# Mutating a nanobody against a bacterial SUI1 domain-containing protein

The target is a bacterial SUI1 domain-containing protein, or possibly one domain of it: MSEIFFSTDPRFCSHCKHIPCICNRLGAPKKQTEPVRVRFAKNAKGSGMTLVERLPLHPEGKEELLKKLKKSLGCGGTVKEGRLEIQGEKKQQTAALLEKEGYKVRVL

The binder is a 125-residue nanobody (VHH) that starts as: QVQLQESGGGLVQAGGSLRLSCAASGRIDSNYEIGWFRKAPGKEREFVAAIELKYGYEYYADSVKGRFAFSRDNAKNTVYLQMNSLKPEDTAVYYCVAADREYFDYDYGDDNAYWGQGTQVTVSS

Structure prediction before any mutation:
Amino acid sequence: MSEIFFSTDPRFCSHCKHIPCICNRLGAPKKQTEPVRVRFAKNAKGSGMTLVERLPLHPEGKEELLKKLKKSLGCGGTVKEGRLEIQGEKKQQTAALLEKEGYKVRVL
Amino acid sequence: QVQLQESGGGLVQAGGSLRLSCAASGRIDSNYEIGWFRKAPGKEREFVAAIELKYGYEYYADSVKGRFAFSRDNAKNTVYLQMNSLKPEDTAVYYCVAADREYFDYDYGDDNAYWGQGTQVTVSS
Repeated sequence: MSEIFFSTDPRFCSHCKHIPCICNRLGAPKKQTEPVRVRFAKNAKGSGMTLVERLPLHPEGKEELLKKLKKSLGCGGTVKEGRLEIQGEKKQQTAALLEKEGYKVRVL
Repeated sequence: QVQLQESGGGLVQAGGSLRLSCAASGRIDSNYEIGWFRKAPGKEREFVAAIELKYGYEYYADSVKGRFAFSRDNAKNTVYLQMNSLKPEDTAVYYCVAADREYFDYDYGDDNAYWGQGTQVTVSS
């Protein structure tokens, strides 16, 4: 496992591991160490959603990517726990859009 | 330290049902997924299904979707996989696996994971 960096400095951002936070950077794909993962899940209530995981983006970048995907797919979605949740069973369409954005993608 | 014990395998005719159990002997972090892989002779090990302990999200391979379903008994620290409408191609040794959600990888499944010993499921035509 990679070592976990953390700090008691109140300006420390646990997400980007920087002091001060630089999570406001947007848009560009980051260097990938592994493929973006796309899988279909049923939640505890039985409805279905497409999950996009292992995105190498800061939180603002994830929100911007989600906005693009929602527009292109014509459906709702949210960012939760660092992953995108997209309504419906849309693994292949989502993967295609992510590939157009320049990501390496693995559909599960 | 976590150890997984599968049970519930057996011989069943096509169209029948079995319920697999996976009991954990220890505390499993809520960030873990628990799931099943299967290995048939002459085939590579393949993902079957998984459930996230924290959010209850369930994942199924396309080949079993609609036929297999999870349930849980938290008091017994046990997950169940109900397998309905079984087919001869479902014949395999089924392994329970538990891993942190970040490391649960369908393609090689055994990296940073706890594995059970396996239980045989045989579906006759």

Numbering runs sequentially along each chain and follows no antibody scheme. All structures and binding effects here are computational predictions, with no experimental measurements behind them.

The site lies mainly on the target's strands and is rich in positive charge, including R37, R39, R83 and R106, with R54 on a loop. Among these sit the nonpolar A41, M49, L51 and L108 and the acidic E81 and E85. The nanobody meets this surface chiefly through CDR2 and CDR3.

Each trial makes one mutation in the parent sequence, meaning the best design so far. Mutated positions always belong to the binder.

## Trial 1: G109L

G109L, in CDR3, is expected to enhance affinity. Neither glycine nor leucine makes a steady contact with the target, so direct contacts do not explain the gain. Leucine may restrict a flexible loop, and elsewhere binder E52 no longer sits near the like-charged target E53. G109L joins the parent sequence.

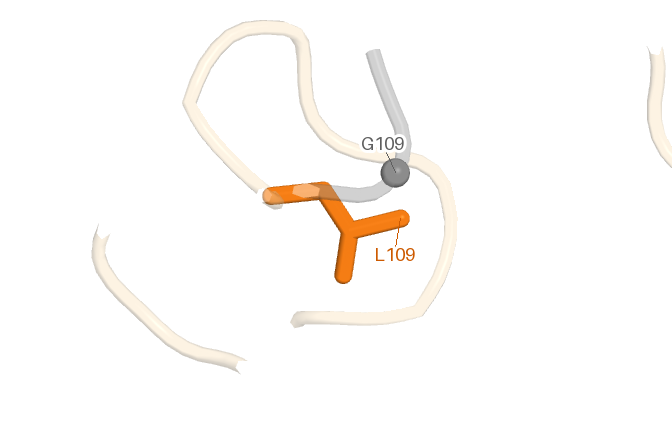
G109L, with the old binder laid onto the new pose, follows the close-up colors of gray for the old side chain, orange for the new and blue for target residues, though none is near enough to draw here. Each close-up shows one of several predicted models, with close polar atoms joined by dashes; the description keeps to bonds found in a majority of the models.

## Trial 2: Y57P

With Y57P in CDR2, predicted binding is much weaker. The tyrosine lies against target A41, N43, M49, L51, R83 and E85 and hydrogen-bonds to K80 and E85. The proline variant yields no reliable pose. Proline probably cannot fill the space left by the aromatic ring, and it may also distort the loop. Y57 stays.

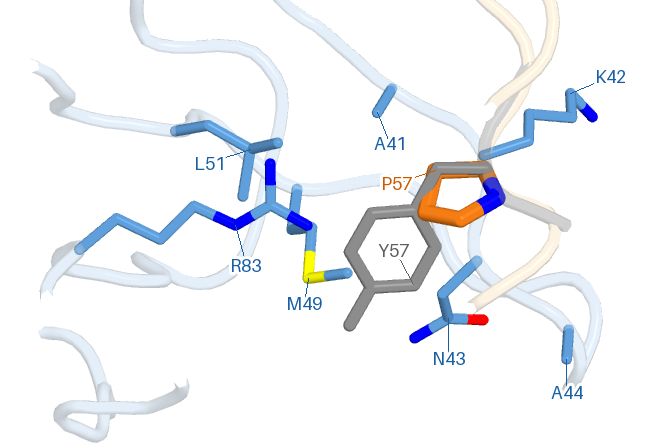
Y57P is laid onto the parent's pose beside target A41, N43, M49, L51 and R83.

## Trial 3: F104Y

F104Y, in CDR3, leaves predicted binding about the same. Phenylalanine only grazes target R37, and tyrosine grazes R37 and R39. The added hydroxyl finds no steady partner, which suggests that it is tolerated but has little to offer. The parent sequence keeps F104.

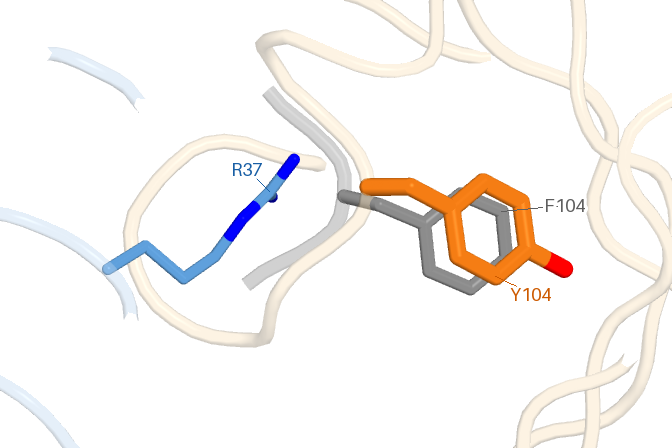
F104Y is shown with target R37.

## Trial 4: Y106E

Y106E, also in CDR3, is predicted to boost binding. Although this tyrosine touches the target in the starting design, it has no steady contact in the current parent. Glutamate just brushes target R106, and binder Y103 gains packing against target F5. A negative charge plausibly suits the arginine-rich surroundings even without a firm salt bridge. Y106E is carried forward.

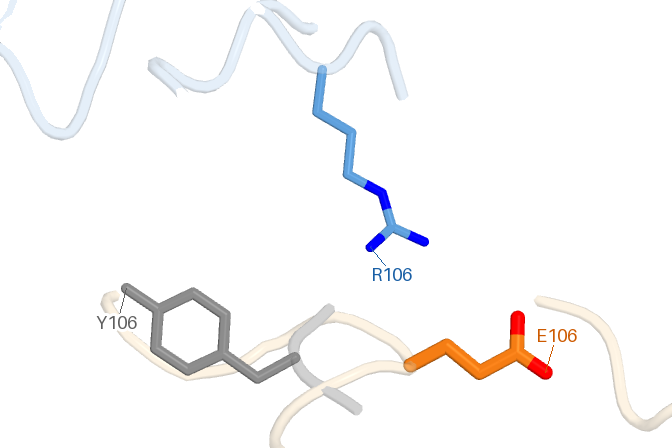
Y106E is shown near target R106, with the old binder laid onto the new pose.

## Trial 5: Y59K

The CDR2 mutation Y59K is computed to be highly unfavorable. Tyrosine hydrogen-bonds to target R39 and rests against R39, F40, A41 and L51. Lysine keeps only the packing with R39 and brings a positive charge close to both R39 and R83. The salt bridge from binder E33 to target R39 also disappears. Repulsion and lost packing likely outweigh the new CDR3 contacts with target R37, and Y59 is retained.

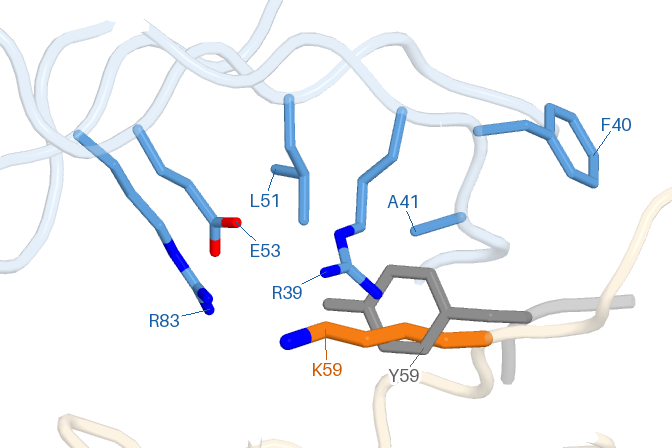
Y59K is shown among target R39, F40, A41, L51, E53 and R83.

## Trial 6: Y57F

Y57F is expected to reduce affinity. Phenylalanine preserves the ring's packing against target A41, N43, M49, L51 and R83, but the hydrogen bonds to K80 and E85 are gone. Because the two side chains differ only by a hydroxyl, the comparison suggests that this polar tip adds to what the ring provides. The parent sequence is unchanged.

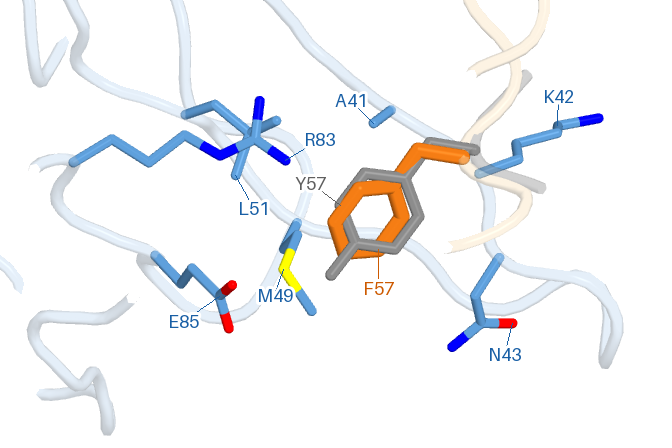
Y57F appears with target A41, K42, N43, M49, L51, R83 and E85.

## Trial 7: Y59W

Predicted binding is far weaker with Y59W. Tryptophan still covers target R39, F40, A41 and L51, but lacks tyrosine's hydrogen bond to R39. Binder Y57 also loses its packing on target L51, and binder D62 its salt bridge to target K91. The larger ring seems to disturb its neighbors, so aromatic character alone appears insufficient. Y59 stays.

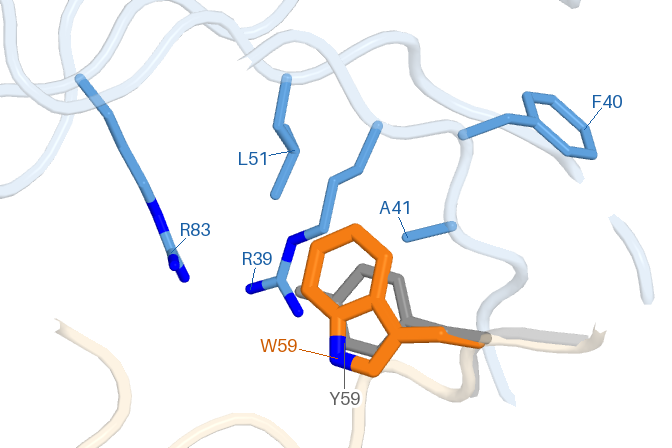
Y59W appears with target R39, F40, A41, L51 and R83.

## Trial 8: Y57S

Y57S is predicted to diminish binding sharply. No dependable pose emerges for this variant. Serine has a hydroxyl, but is presumably too short to reach target K80 and E85 or to cover M49 and L51 as tyrosine does. Together with the proline and phenylalanine results, this suggests that the ring is the main requirement and the hydroxyl a further benefit. Y57 is kept.

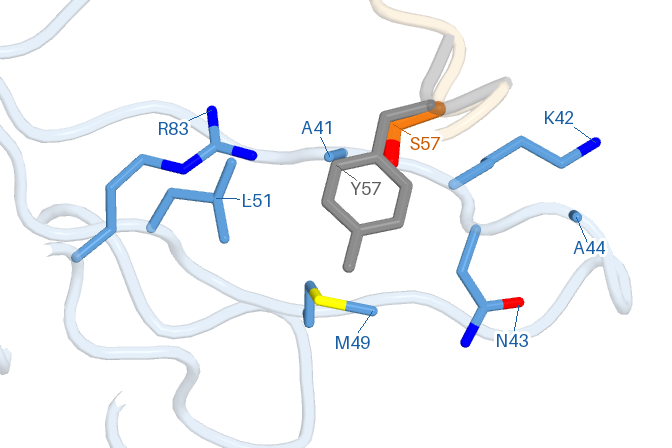
Y57S is laid onto the parent's pose beside target A41, N43, M49, L51 and R83.

## Trial 9: N112F

N112F, in CDR3, has essentially no effect on predicted affinity. Asparagine has no steady target contact, whereas phenylalanine settles against E3 and I4 near the target's N-terminus. Meanwhile, binder Y108 loses its packing on target R54. The changes may offset each other, so a new contact need not mean a net gain. N112F is not adopted.

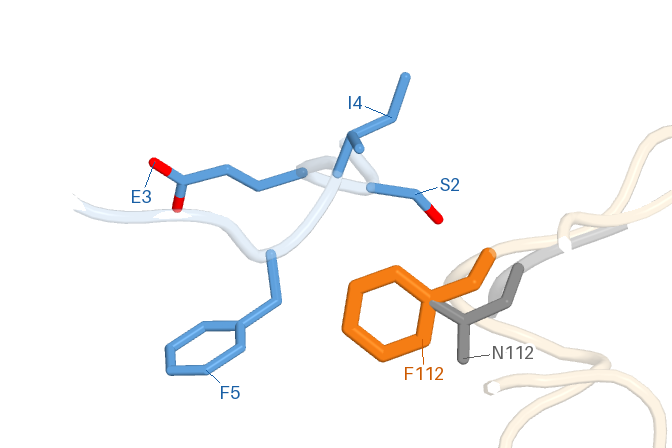
N112F is shown with target S2, E3, I4 and F5.

## Trial 10: Y103F

The CDR3 mutation Y103F is expected to reduce affinity greatly. Tyrosine packs against target F5, while phenylalanine has no steady contact. The changes extend to CDR2, where binder K54 loses its salt bridge to target E81, Y55 its packing on target K80, and Y57 its packing on target M49. The hydroxyl may help hold the binding arrangement together, though no hydrogen bond from it to the target accounts for this. Y103 remains.

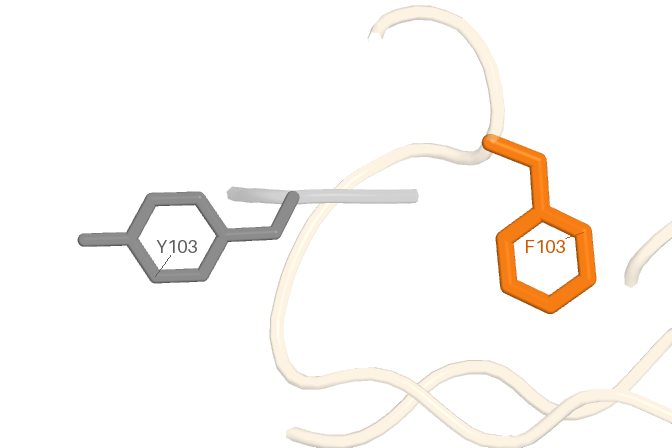
Y103F is shown with the old binder laid onto the new pose and no target residue close enough to draw.

## Trial 11: R101Q

R101Q, in CDR3, is computed to be unfavorable. Arginine forms a salt bridge with target E81 and lies against R83 despite their like charges. Glutamine hydrogen-bonds to R83 and keeps the backbone hydrogen bond to R37, but gives up the salt bridge and the packing. Those interactions are apparently worth more than relief from the nearby positive charge, and R101 stays.

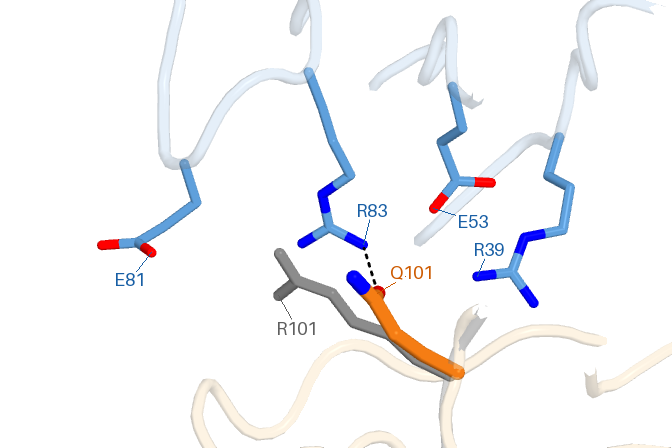
R101Q is shown among target R39, E53, E81 and R83.

## Trial 12: Y59G

For Y59G, predicted binding is much weaker. Glycine removes the side chain that hydrogen-bonds to target R39 and covers F40, A41 and L51, and the variant cannot be placed on the target with confidence. Since lysine and tryptophan also fare poorly, the position seems to need tyrosine's particular combination of size and hydrogen bonding. The parent sequence keeps it.

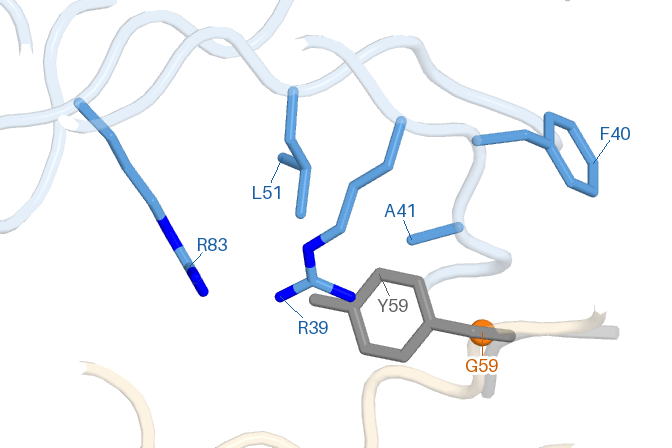
Y59G is shown with target R39, F40, A41, L51 and R83.

## Trial 13: Y55L

Y55L, in CDR2, is expected to enhance affinity. Like tyrosine, leucine packs against target K80 and E81, although it cannot hydrogen-bond to E81. Neighboring binder K54 gains packing on E81, so the smaller side chain may let the loop sit more snugly. The gain comes even though binder E52 approaches the like-charged E81 and binder D62 loses its salt bridge to target K91. Y55L enters the parent sequence.

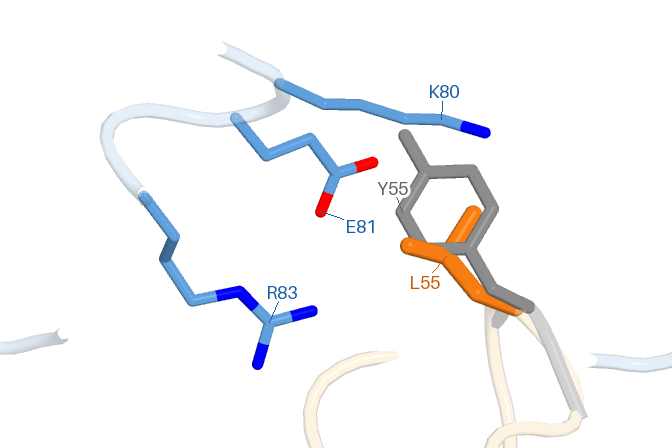
Y55L is shown beside target K80, E81 and R83.

## Trial 14: D105T

D105T, in CDR3, is predicted to diminish binding. Aspartate forms salt bridges with target R37, R54 and R106 and touches L108. Threonine retains only the L108 contact. A new backbone hydrogen bond between binder E102 and target R37 does not appear to make up for removing a negative charge from this arginine cluster. D105 is retained.

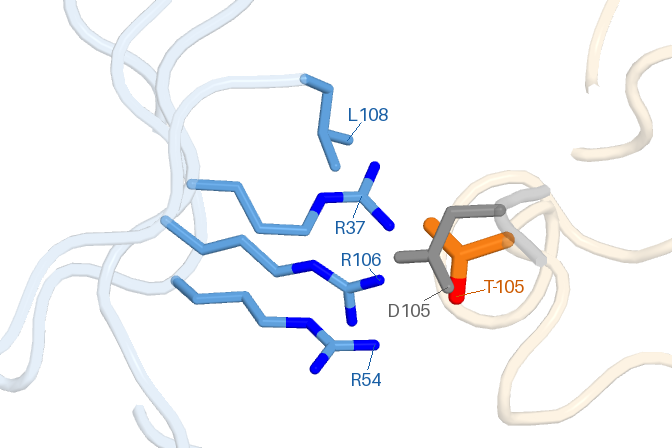
D105T is shown among target R37, R54, R106 and L108.

## Trial 15: F104E

F104E is computed to be strongly unfavorable. In the current parent, F104 makes a backbone hydrogen bond to target R37. Glutamate loses it and lies against target L108 instead, while binder R101 also loses its backbone hydrogen bond to R37. The aromatic side chain may help shape CDR3 for these bonds, a role that an acid fills poorly even near arginines. F104 stays.

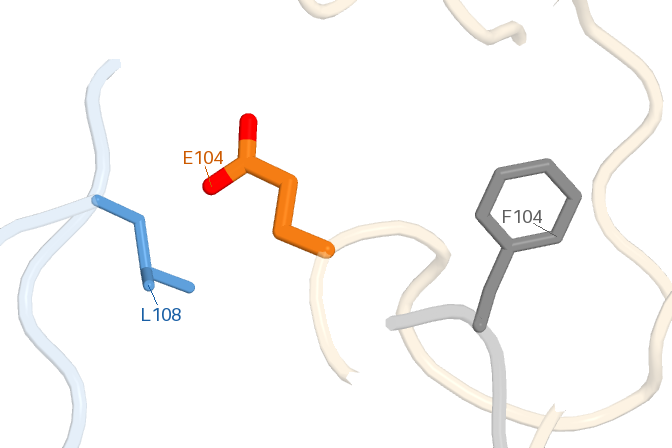
F104E is shown near target L108, with the old binder laid onto the new pose.

## Trial 16: E52R

Reversing a CDR2 charge with E52R is expected to reduce affinity substantially. Glutamate forms a salt bridge with target R83 while sitting near the like-charged E81. Arginine pairs with E81 instead, but binder K54 loses its packing on E81, and binder L55 its packing on target K80 and E81. The longer side chain probably displaces this part of the loop, at a cost that new contacts elsewhere do not repay. E52 is kept.

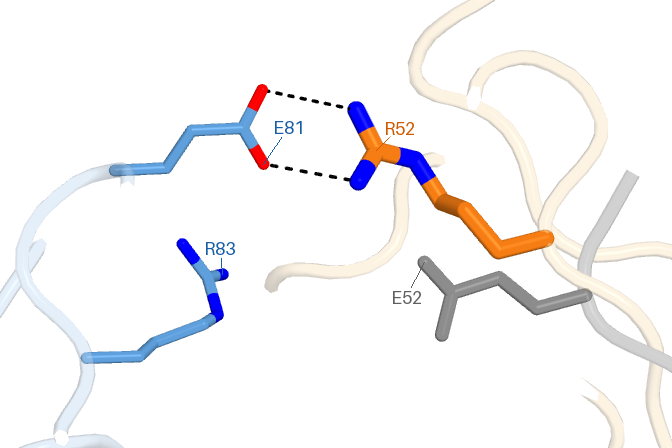
E52R is shown with target E81 and R83.

## Trial 17: D107I

Predicted binding is about unchanged with D107I in CDR3. Aspartate's salt bridge to target R106 gives way to isoleucine packing against the same residue. Arginine offers both a charged tip and a nonpolar stem, which may explain why either partner serves. The parent sequence keeps D107.

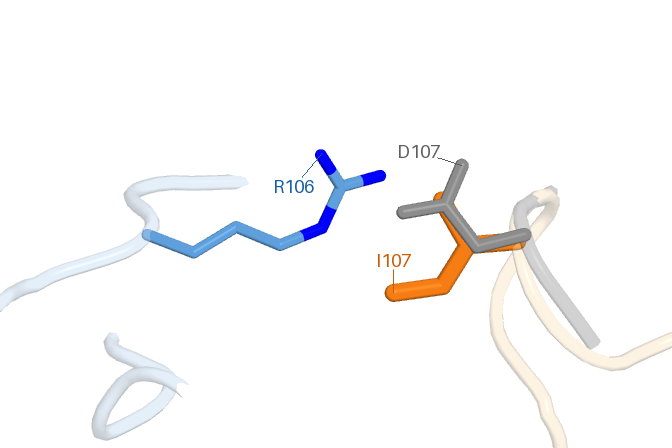
D107I is shown beside target R106.

## Trial 18: D105W

D105W makes predicted binding weaker. Tryptophan packs against target R39 and L108 and makes a backbone hydrogen bond to R106, but aspartate's salt bridges to R37, R54 and R106 are lost. New salt bridges from binder E52 to target R39 and binder E106 to target R106 do not close the gap. As with threonine, the missing charge is the likely cause, and D105 stays.

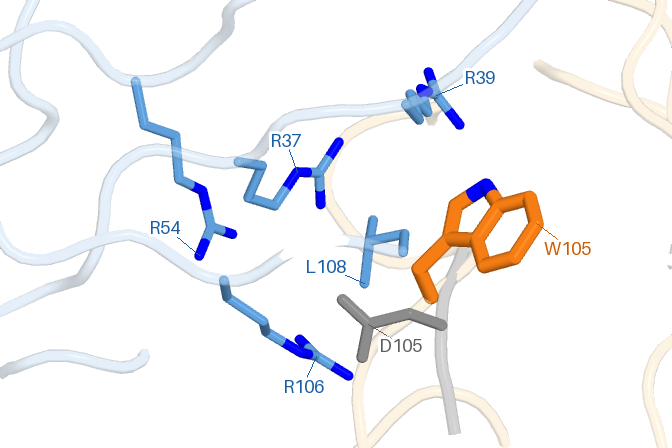
D105W is shown among target R37, R39, R54, R106 and L108.

## Trial 19: F104L

F104L is predicted to diminish binding. Leucine makes only a glancing contact with target R37, and the position's backbone hydrogen bond to that residue is lost. With tyrosine tolerated, leucine unfavorable and glutamate much more so, an aromatic ring seems to support this loop best. F104 is retained.

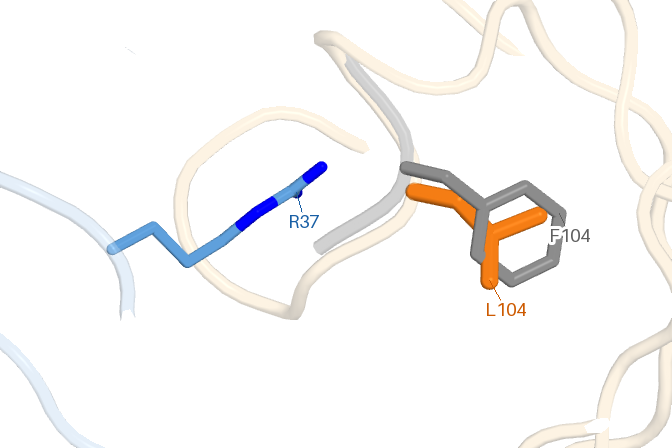
F104L is shown beside target R37.

## The final design

The best design overall carries Y55L, Y106E and G109L: QVQLQESGGGLVQAGGSLRLSCAASGRIDSNYEIGWFRKAPGKEREFVAAIELKLGYEYYADSVKGRFAFSRDNAKNTVYLQMNSLKPEDTAVYYCVAADREYFDEDYLDDNAYWGQGTQVTVSS

Its predicted binding is much stronger than that of the starting design, and its interface is modelled with confidence.

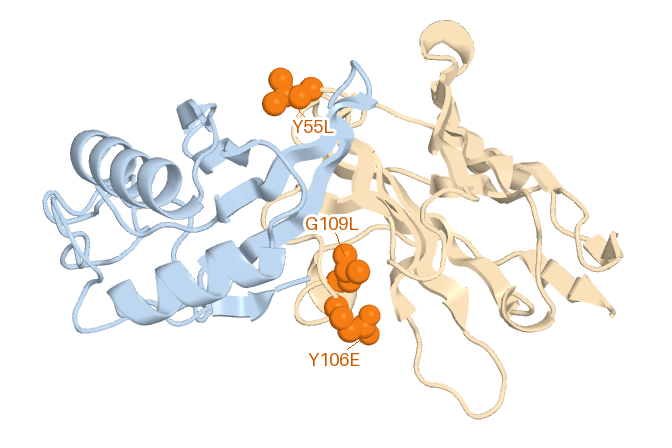
The whole final complex shows the target in pale blue, the binder in pale orange and the side chains that differ from the start as orange spheres.

## What this target wants from a binder

The predictions favor tyrosines at binder positions 57 and 59, which cover the target's strand surface around A41 and L51 and hydrogen-bond to E85 and R39, respectively. They also favor tyrosine at 103 and an aromatic ring at 104, possibly to maintain the shape of CDR3.

Charge is favored where it meets a suitable partner: binder D105 among target R37, R54 and R106, binder E52 beside target R83, and binder R101 beside target E81. Around this core, leucine at 55 and 109 and glutamate at 106 improve predicted binding, while the changes tried at 107 and 112 make little difference.

The predictions argue against shrinking or dehydroxylating Y57, replacing Y59, removing the hydroxyl of Y103, and neutralizing D105 or R101. They also disfavor a positive charge at 52 or 59 and a nonaromatic side chain at 104, even a negative one on this largely basic site.